The target was an anti-sigma factor antagonist from Actinoplanes, or possibly one domain of it: MHVVSTPIYEIDSDVSPAGVLRVRLAGDFDMSVATELSESLVASARTPGVDRVVVDLEHTKFLDSHGLAALIAGFDAAVQEGRSFTVANAHGMVRQVLDITGLAEVLIAP

The starting design was a 73-residue minibinder: PTVMERFLRVAALLRNDPDMQTVLAFFLRRIELGGYSRAERERRIALFVEWMKALRRRLWAADGLPPDADDDD

Structure prediction before any mutation:
Amino acid sequence: MHVVSTPIYEIDSDVSPAGVLRVRLAGDFDMSVATELSESLVASARTPGVDRVVVDLEHTKFLDSHGLAALIAGFDAAVQEGRSFTVANAHGMVRQVLDITGLAEVLIAP
Amino acid sequence: PTVMERFLRVAALLRNDPDMQTVLAFFLRRIELGGYSRAERERRIALFVEWMKALRRRLWAADGLPPDADDDD
């Protein structure tokens, strides 16, 4: 267990009976947490019994290259498993970054 | 200079960031495989260049280093 002073980031996940794994990201995700985020998203994509991963960005304030790389890693793992990997509730500057990088085109449902 | 030459120059300034290299690889795959016209590819590359420059400024400003001093002369 790691105790980190504020600001705090959190990664919470739950799975529905329909095989949808929702991963909620809260707080700031940058270089200091990039490896943990990437490992968590990849593990989520490979979770047995999961058909869809939805990354909920409602409470995510900032994503830089490290956060984006983590989303790509999770997406690639999901493709390898034949599973859906999307993001939900991207807004503000996070949505703009997804648009600029081209990630919105593959991660955000029409 | 061409938009691709500008892209390569700015990408080289971020070459030591492996996470940026992952994002660059993804972006270039989208450019190659996305079915965009030449004009749309060039537009997207130019926007990506501006995003990389903005990210670089954020990283270097925190350390007090000069941002993009050799970008525009």
């Amino acid at each position: 267990m790691h105790v980190v002073s504020t600001p705090i980031y959190e990664i919470d996940s739950d799975v529905s009976p329909a095989g949808v794994l929702r991963v909620r990201l809260a707080g700031d995700f940058d270089m200091s947490v990039a490896t943990e985020l990437s490992e968590s998203l990849v593990a989520s994509a490979r979770t047995p019994g999961v058909d869809r991963v939805v990354v909920d960005l409602e409470h995510t304030k900032f994503l830089d290259s490290h956060g984006l790389a983590a989303l790509i890693a999770g997406f690639d793992a999901a493709v390898q498993e034949g599973r859906s990997f999307t993001v939900a509730n991207a807004h503000g500057m996070v949505r703009q970054v997804l648009d600029i990088t081209g990630l919105a085109e593959v991660l955000i449902a029409p | 200079p061409t938009v691709m030459e500008r892209f390569l120059r700015v990408a080289a300034l971020l070459r030591n960031d492996p996470d940026m290299q992952t994002v660059l690889a993804f972006f270039l795959r989208r450019i190659e495989l996305g079915g965009y016209s030449r004009a749309e590819r060039e537009r997207r590359i130019a926007l990506f260049v501006e995003w990389m420059k903005a990210l670089r400024r954020r990283l270097w400003a925190a350390d007090g280093l000069p941002p993009d001093a050799d970008d525009d002369d």

The site was a mostly helical surface of the target, where hydrophobic Leu68, Ile72, Val97, Ile100, Leu103 and Val106 lay alongside polar Ser65, His66, Thr101 and Glu105. The binder met it chiefly through its second and third helices. All structures and binding effects described here were computed, and none was measured.

## Variant 1: F27Y

The F27Y variant looked, in prediction, like a far worse binder than the starting design. Binder Phe27, in helix 2, had only grazed target Ile100 and Thr101, yet with tyrosine no reliable complex could be modelled. The added hydroxyl may have lacked room or a hydrogen-bonding partner.

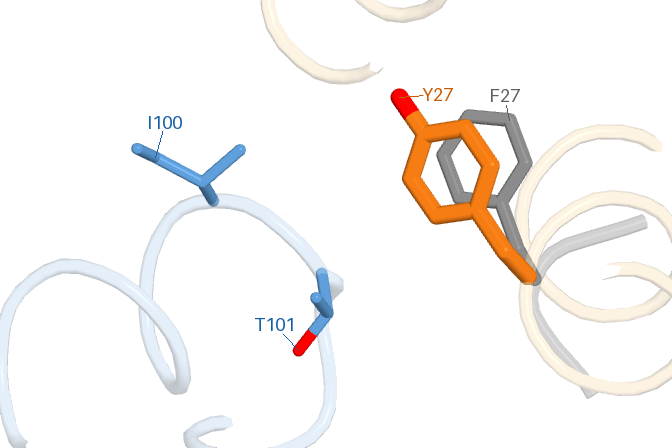
F27Y beside target Ile100 and Thr101, with the old side chain gray, the new one orange and target residues blue. Here and below, any dashes link polar atoms that lie close in one sampled model; a bond that most other predictions lack is treated as absent in the text.

## Variant 2: F27D and F48W

With F27D and F48W present, the binder's hold was predicted to loosen greatly. Binder Phe48, in helix 3, had rested against target Thr101, which Phe27 also approached, and the variant had no dependable placement. A partly buried carboxylate or an oversized indole could have been responsible.

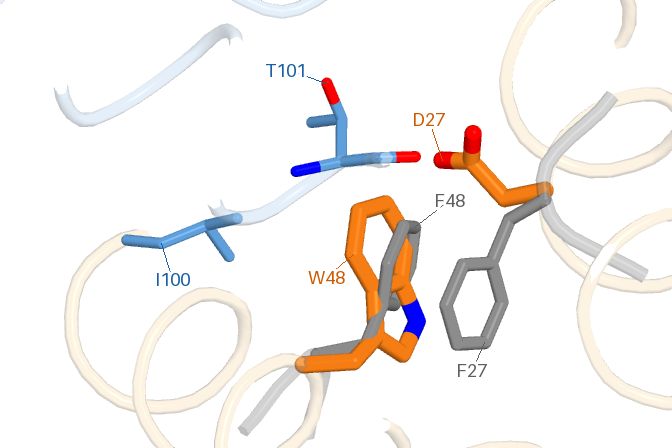
F27D and F48W laid onto the earlier design's pose, with target Ile100 and Thr101.

## Variant 3: R58A

The R58A variant was expected to bind about as well as the starting design, which remained the current lead. Shortening binder Arg58, in helix 3, removed its contact with target Phe62, suggesting that this contact contributed little.

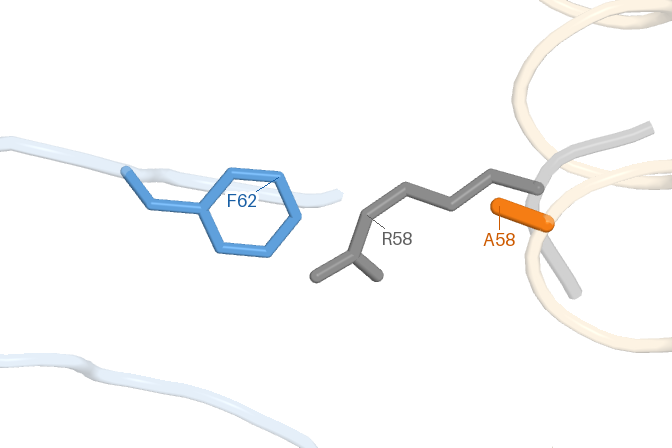
R58A beside target Phe62.

## Variant 4: L8E and W60R

Predicted binding under L8E and W60R was improved, and this variant became the current lead. Neither binder position, in helices 1 and 3 respectively, made a steady target contact before or after. Binder Leu47 and Phe48 gained contact with target Ile100 while binder Arg30 left target Val106, but the same shifts had accompanied the neutral R58A. The contacts therefore did not explain the gain, and neither replacement could be credited alone.

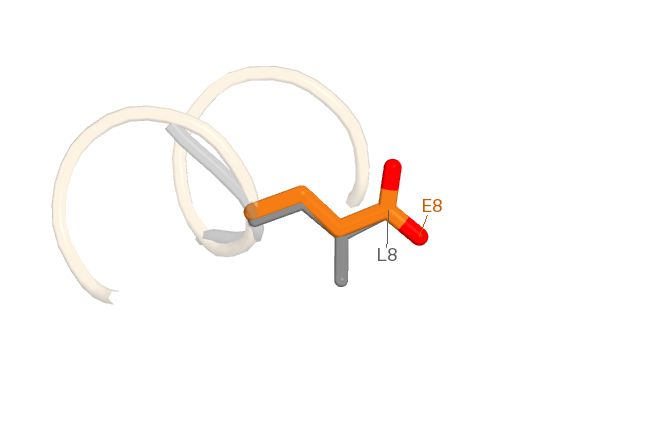
L8E, with the old binder laid onto the new pose and no target residue close enough to draw.

## Variant 5: D19P

With D19P in place, the binder was predicted to engage the target less well than the current lead. Binder Asp19, in helix 2, had hydrogen-bonded to target His66 and touched Ser65 and Ala69. Proline stayed against Ser65 and His66 but lost both Ala69 and the hydrogen bond, which its side chain cannot form; these losses probably contributed.

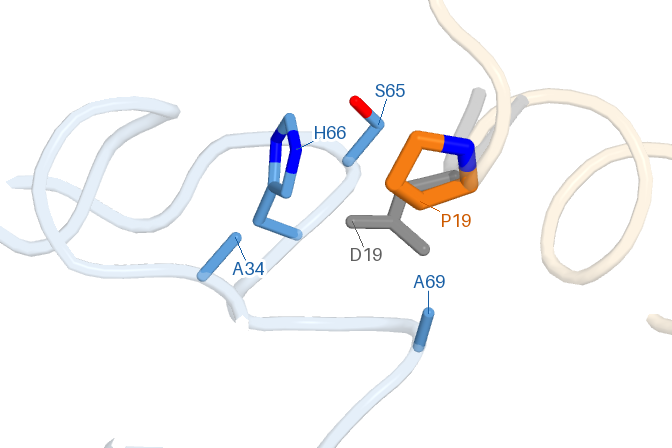
D19P among target Ala34, Ser65, His66 and Ala69.

## Variant 6: L47A

The L47A variant looked like a better binder in the models and became the current lead. Binder position 47, in helix 3, touched target Ile100 with either side chain, and binder Trp51 now reached Ile100 too. The smaller residue may have let the helix settle more comfortably against this hydrophobic patch.

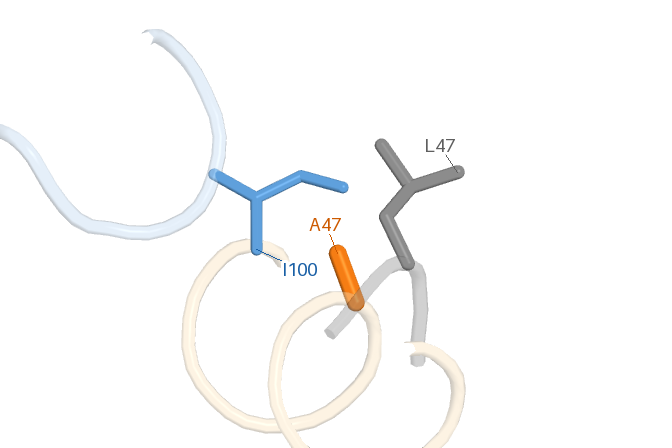
L47A beside target Ile100.

## Variant 7: D17T

Once D17T was present, the binder's hold was expected to loosen. Binder Asp17, in a loop, had hydrogen-bonded to target Ser65, which threonine scarcely reached. Binder Pro18 gained contacts, including a backbone hydrogen bond to that serine, but binder Met20 and Ala47 lost theirs with target Ser65 and Ile100 respectively. The rearrangement apparently failed to compensate.

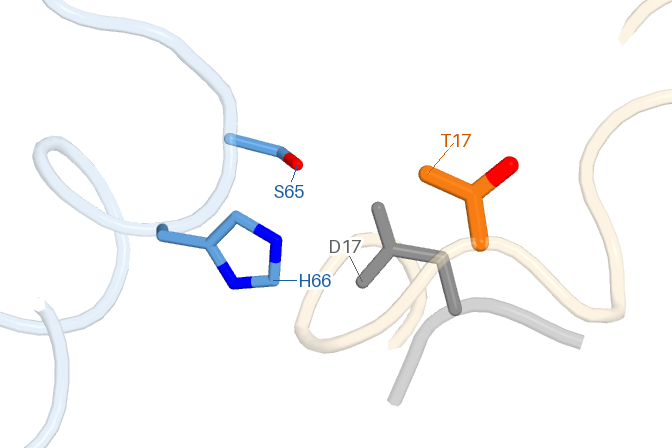
D17T near target Ser65 and His66.

## Variant 8: F26T

The F26T variant was predicted to bind far less tightly than the current lead. From helix 2, binder Phe26 had spanned target Ile72, Gly102, Leu103 and Val106, whereas threonine reached only Ile72 and Leu103. A small, partly polar side chain probably left this hydrophobic surface poorly covered.

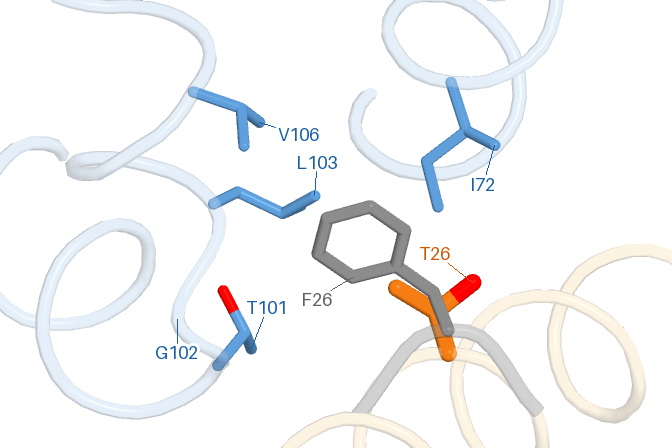
F26T among target Ile72, Thr101, Gly102, Leu103 and Val106.

## Variant 9: T22Y and R44H

Computed binding under T22Y and R44H was severely impaired. In helix 2, binder Tyr22 kept threonine's contacts with target Ala69 and Ile72 and added a hydrogen bond to Asp76. In helix 3, the shorter, largely neutral His44 lost arginine's salt bridge to target Glu105. That loss was a plausible cause, although a cost from the bulky tyrosine could not be excluded.

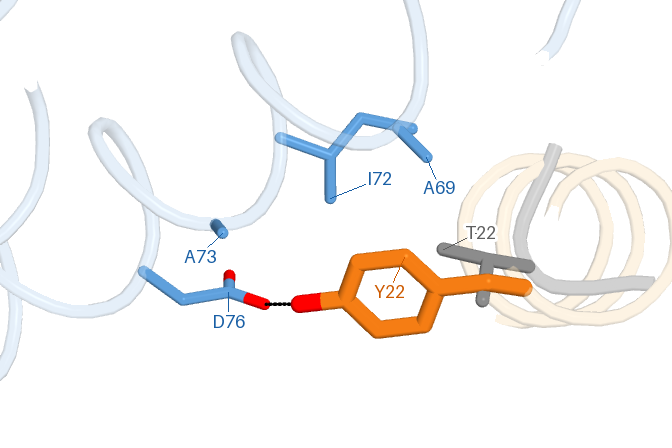
T22Y beside target Ala69, Ile72, Ala73 and Asp76.

## Variant 10: R58Y

With R58Y in place, the binder was modelled as binding about equally well, and the current lead was kept. Binder Tyr58 lay against target Phe62 as arginine had. Together with R58A, this suggested a tolerant position where an aromatic ring offered no advantage.

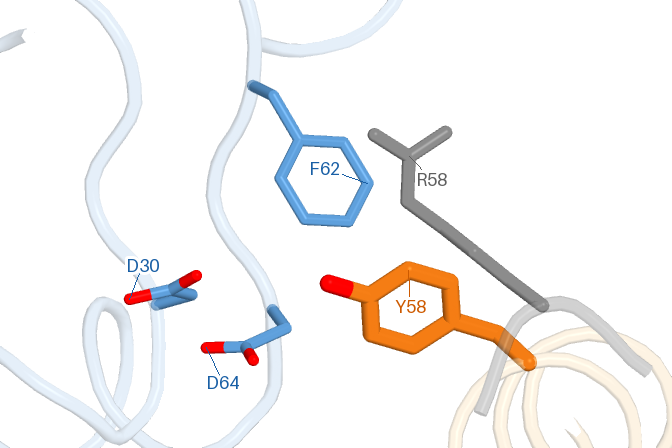
R58Y near target Asp30, Phe62 and Asp64.

## Variant 11: F26V and F48N

The variant carrying F26V and F48N looked like a far worse binder in prediction, yielding no trustworthy complex. Binder Phe26 had covered the patch around target Leu103, and binder Phe48 had met target Ile100 and Thr101. Removing both rings presumably sacrificed too much hydrophobic packing, though their separate costs were unresolved.

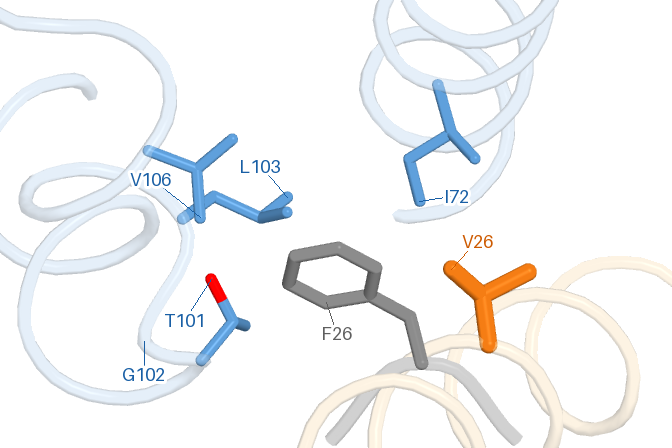
F26V among target Ile72, Thr101, Gly102, Leu103 and Val106.

## Variant 12: W51F and L55Q

With W51F and L55Q present in helix 3, the binder's grip was predicted to hold, and the current lead stayed. Binder Phe51 kept tryptophan's contacts with target Leu68 and Val97 and gained Ser65, but lost Ile100 and Thr101. Binder Gln55 hydrogen-bonded to the backbone and side chain of target Ser65, which leucine had only brushed, while binder Asp17 lost its bond there. Gains and losses may have cancelled.

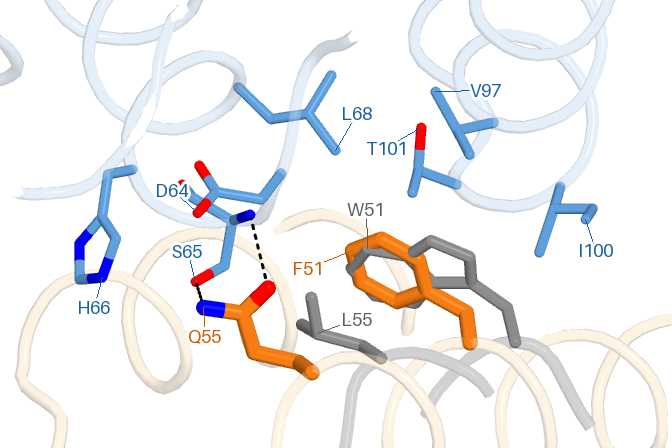
W51F and L55Q with target residues including Asp64, Ser65, Leu68, Val97 and Ile100.

## Variant 13: D17T and F27N

The variant combining D17T and F27N was expected to bind far less tightly than the current lead, and its placement was uncertain. Binder Asp17 had bonded to target Ser65, and binder Phe27 had leaned on target Thr101. Because D17T alone had been less damaging, the polar asparagine probably added to the harm.

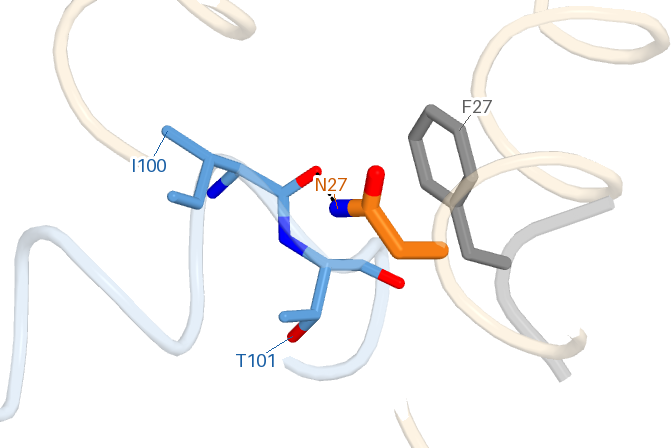
F27N beside target Ile100 and Thr101.

## Variant 14: V23Y

Predicted binding under V23Y was greatly impaired. Binder Val23, in helix 2, had fitted against target Leu68, Ala69 and Thr101, and no convincing complex emerged with tyrosine. The ring was probably too large for a space that accommodated valine.

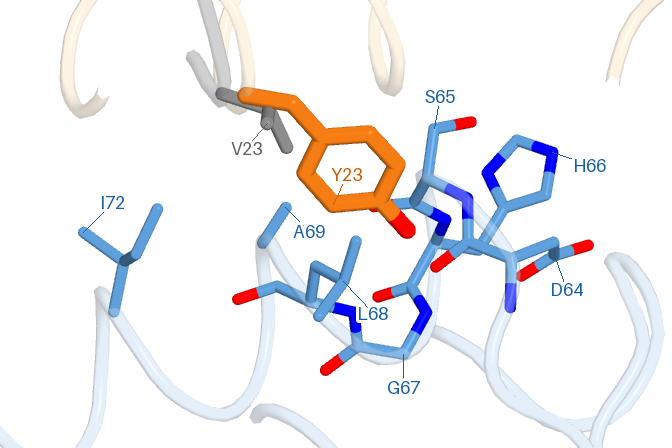
V23Y laid onto the earlier design's pose, with target residues including Ser65, Leu68, Ala69 and Ile72.

## Variant 15: F27W and R44E

With F27W and R44E in place, the binder was predicted to bind far worse and could not be positioned reliably. Tryptophan may have crowded target Thr101, against which binder Phe27 had packed. Binder Glu44 could also have repelled target Glu105, formerly arginine's salt-bridge partner.

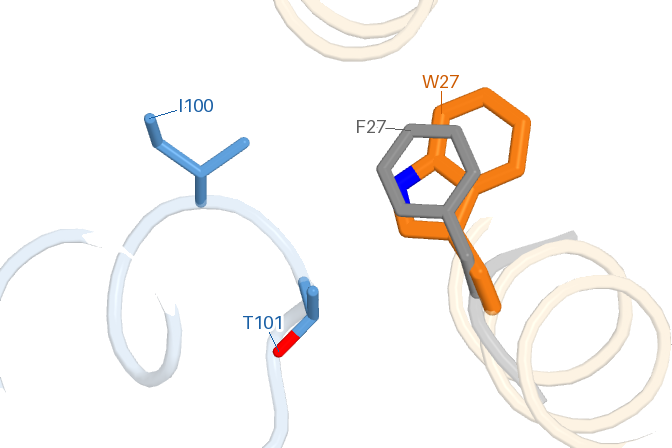
F27W beside target Ile100 and Thr101.

## Variant 16: D19E and Y36A

The variant with D19E and Y36A looked like a worse binder than the current lead in the models. Binder Glu19 preserved the hydrogen bond to target His66 but left Ser65, as did the hydrogen bond from binder Asp17. In a binder loop, Ala36 lost tyrosine's hydrogen bond to target Glu105. Either replacement could have accounted for the decline.

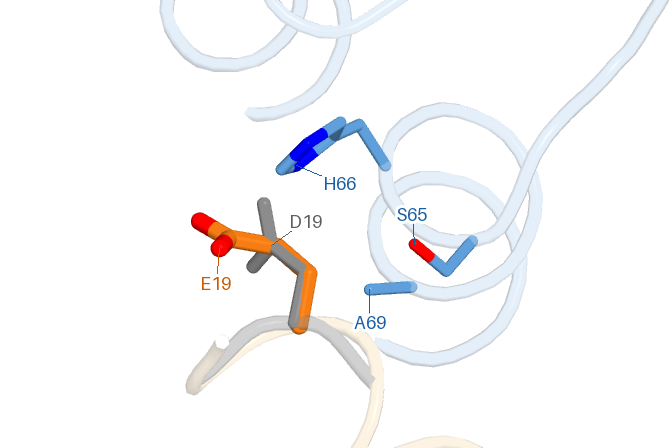
D19E near target Ser65, His66 and Ala69.

## Variant 17: L55E

Once L55E was present, the binder's hold was predicted to tighten, and this variant became the current lead. Binder Leu55 had only skimmed target Phe62, Asp64 and Ser65. Glutamate packed against the latter two and hydrogen-bonded to the serine's backbone and side chain. These bonds apparently outweighed the nearby negative charge of target Asp64 and the loss of binder Asp17's bond to the same serine.

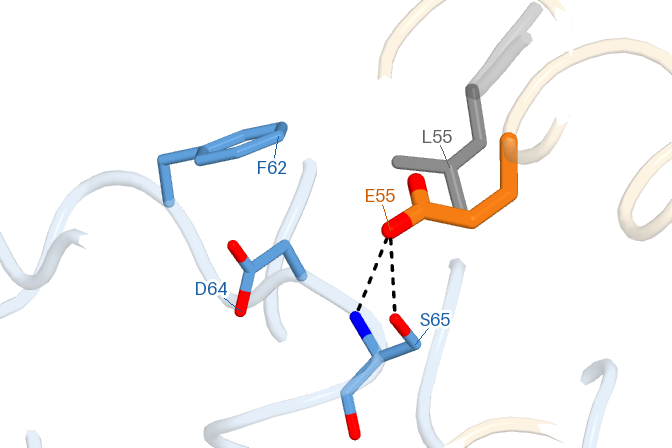
L55E beside target Phe62, Asp64 and Ser65.

## The final design and the target's preferences

The best design carried L8E, L47A, L55E and W60R, and was predicted to bind far better than the start, with a confidently modelled interface.

Its sequence was: PTVMERFERVAALLRNDPDMQTVLAFFLRRIELGGYSRAERERRIAAFVEWMKAERRRLRAADGLPPDADDDD

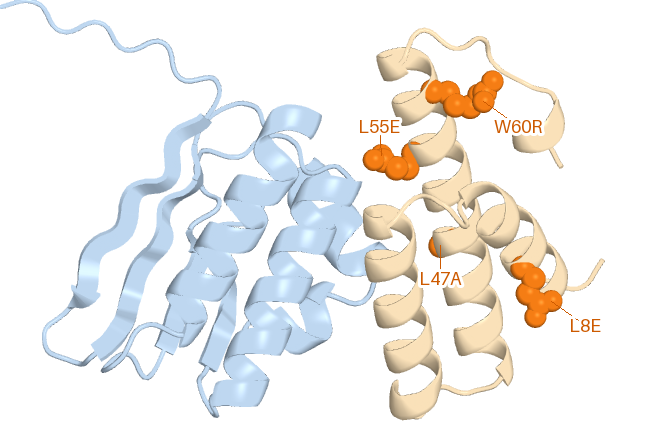
The final complex, with the target pale blue, the binder pale orange and side chains differing from the start as orange spheres.

The predictions favored a hydrophobic centre on the binder: compact Val23 against target Leu68 and Ala69, aromatic Phe26 across target Ile72, Leu103 and Val106, and Phe27 and Phe48 beside target Thr101, although position 48 was never varied alone. Alanine suited binder position 47 better than leucine, near an aromatic residue at 51. Around this centre, they favored binder aspartates at 17 and 19 and glutamate at 55, near target Ser65 and His66, with binder Arg30, Tyr36 and Arg44 retained around target Glu105. Binder position 58 was permissive. They disfavored bulk at 23, smaller residues at 26, proline at 19, and every variant that replaced Phe27 or gave up a partner of target Glu105.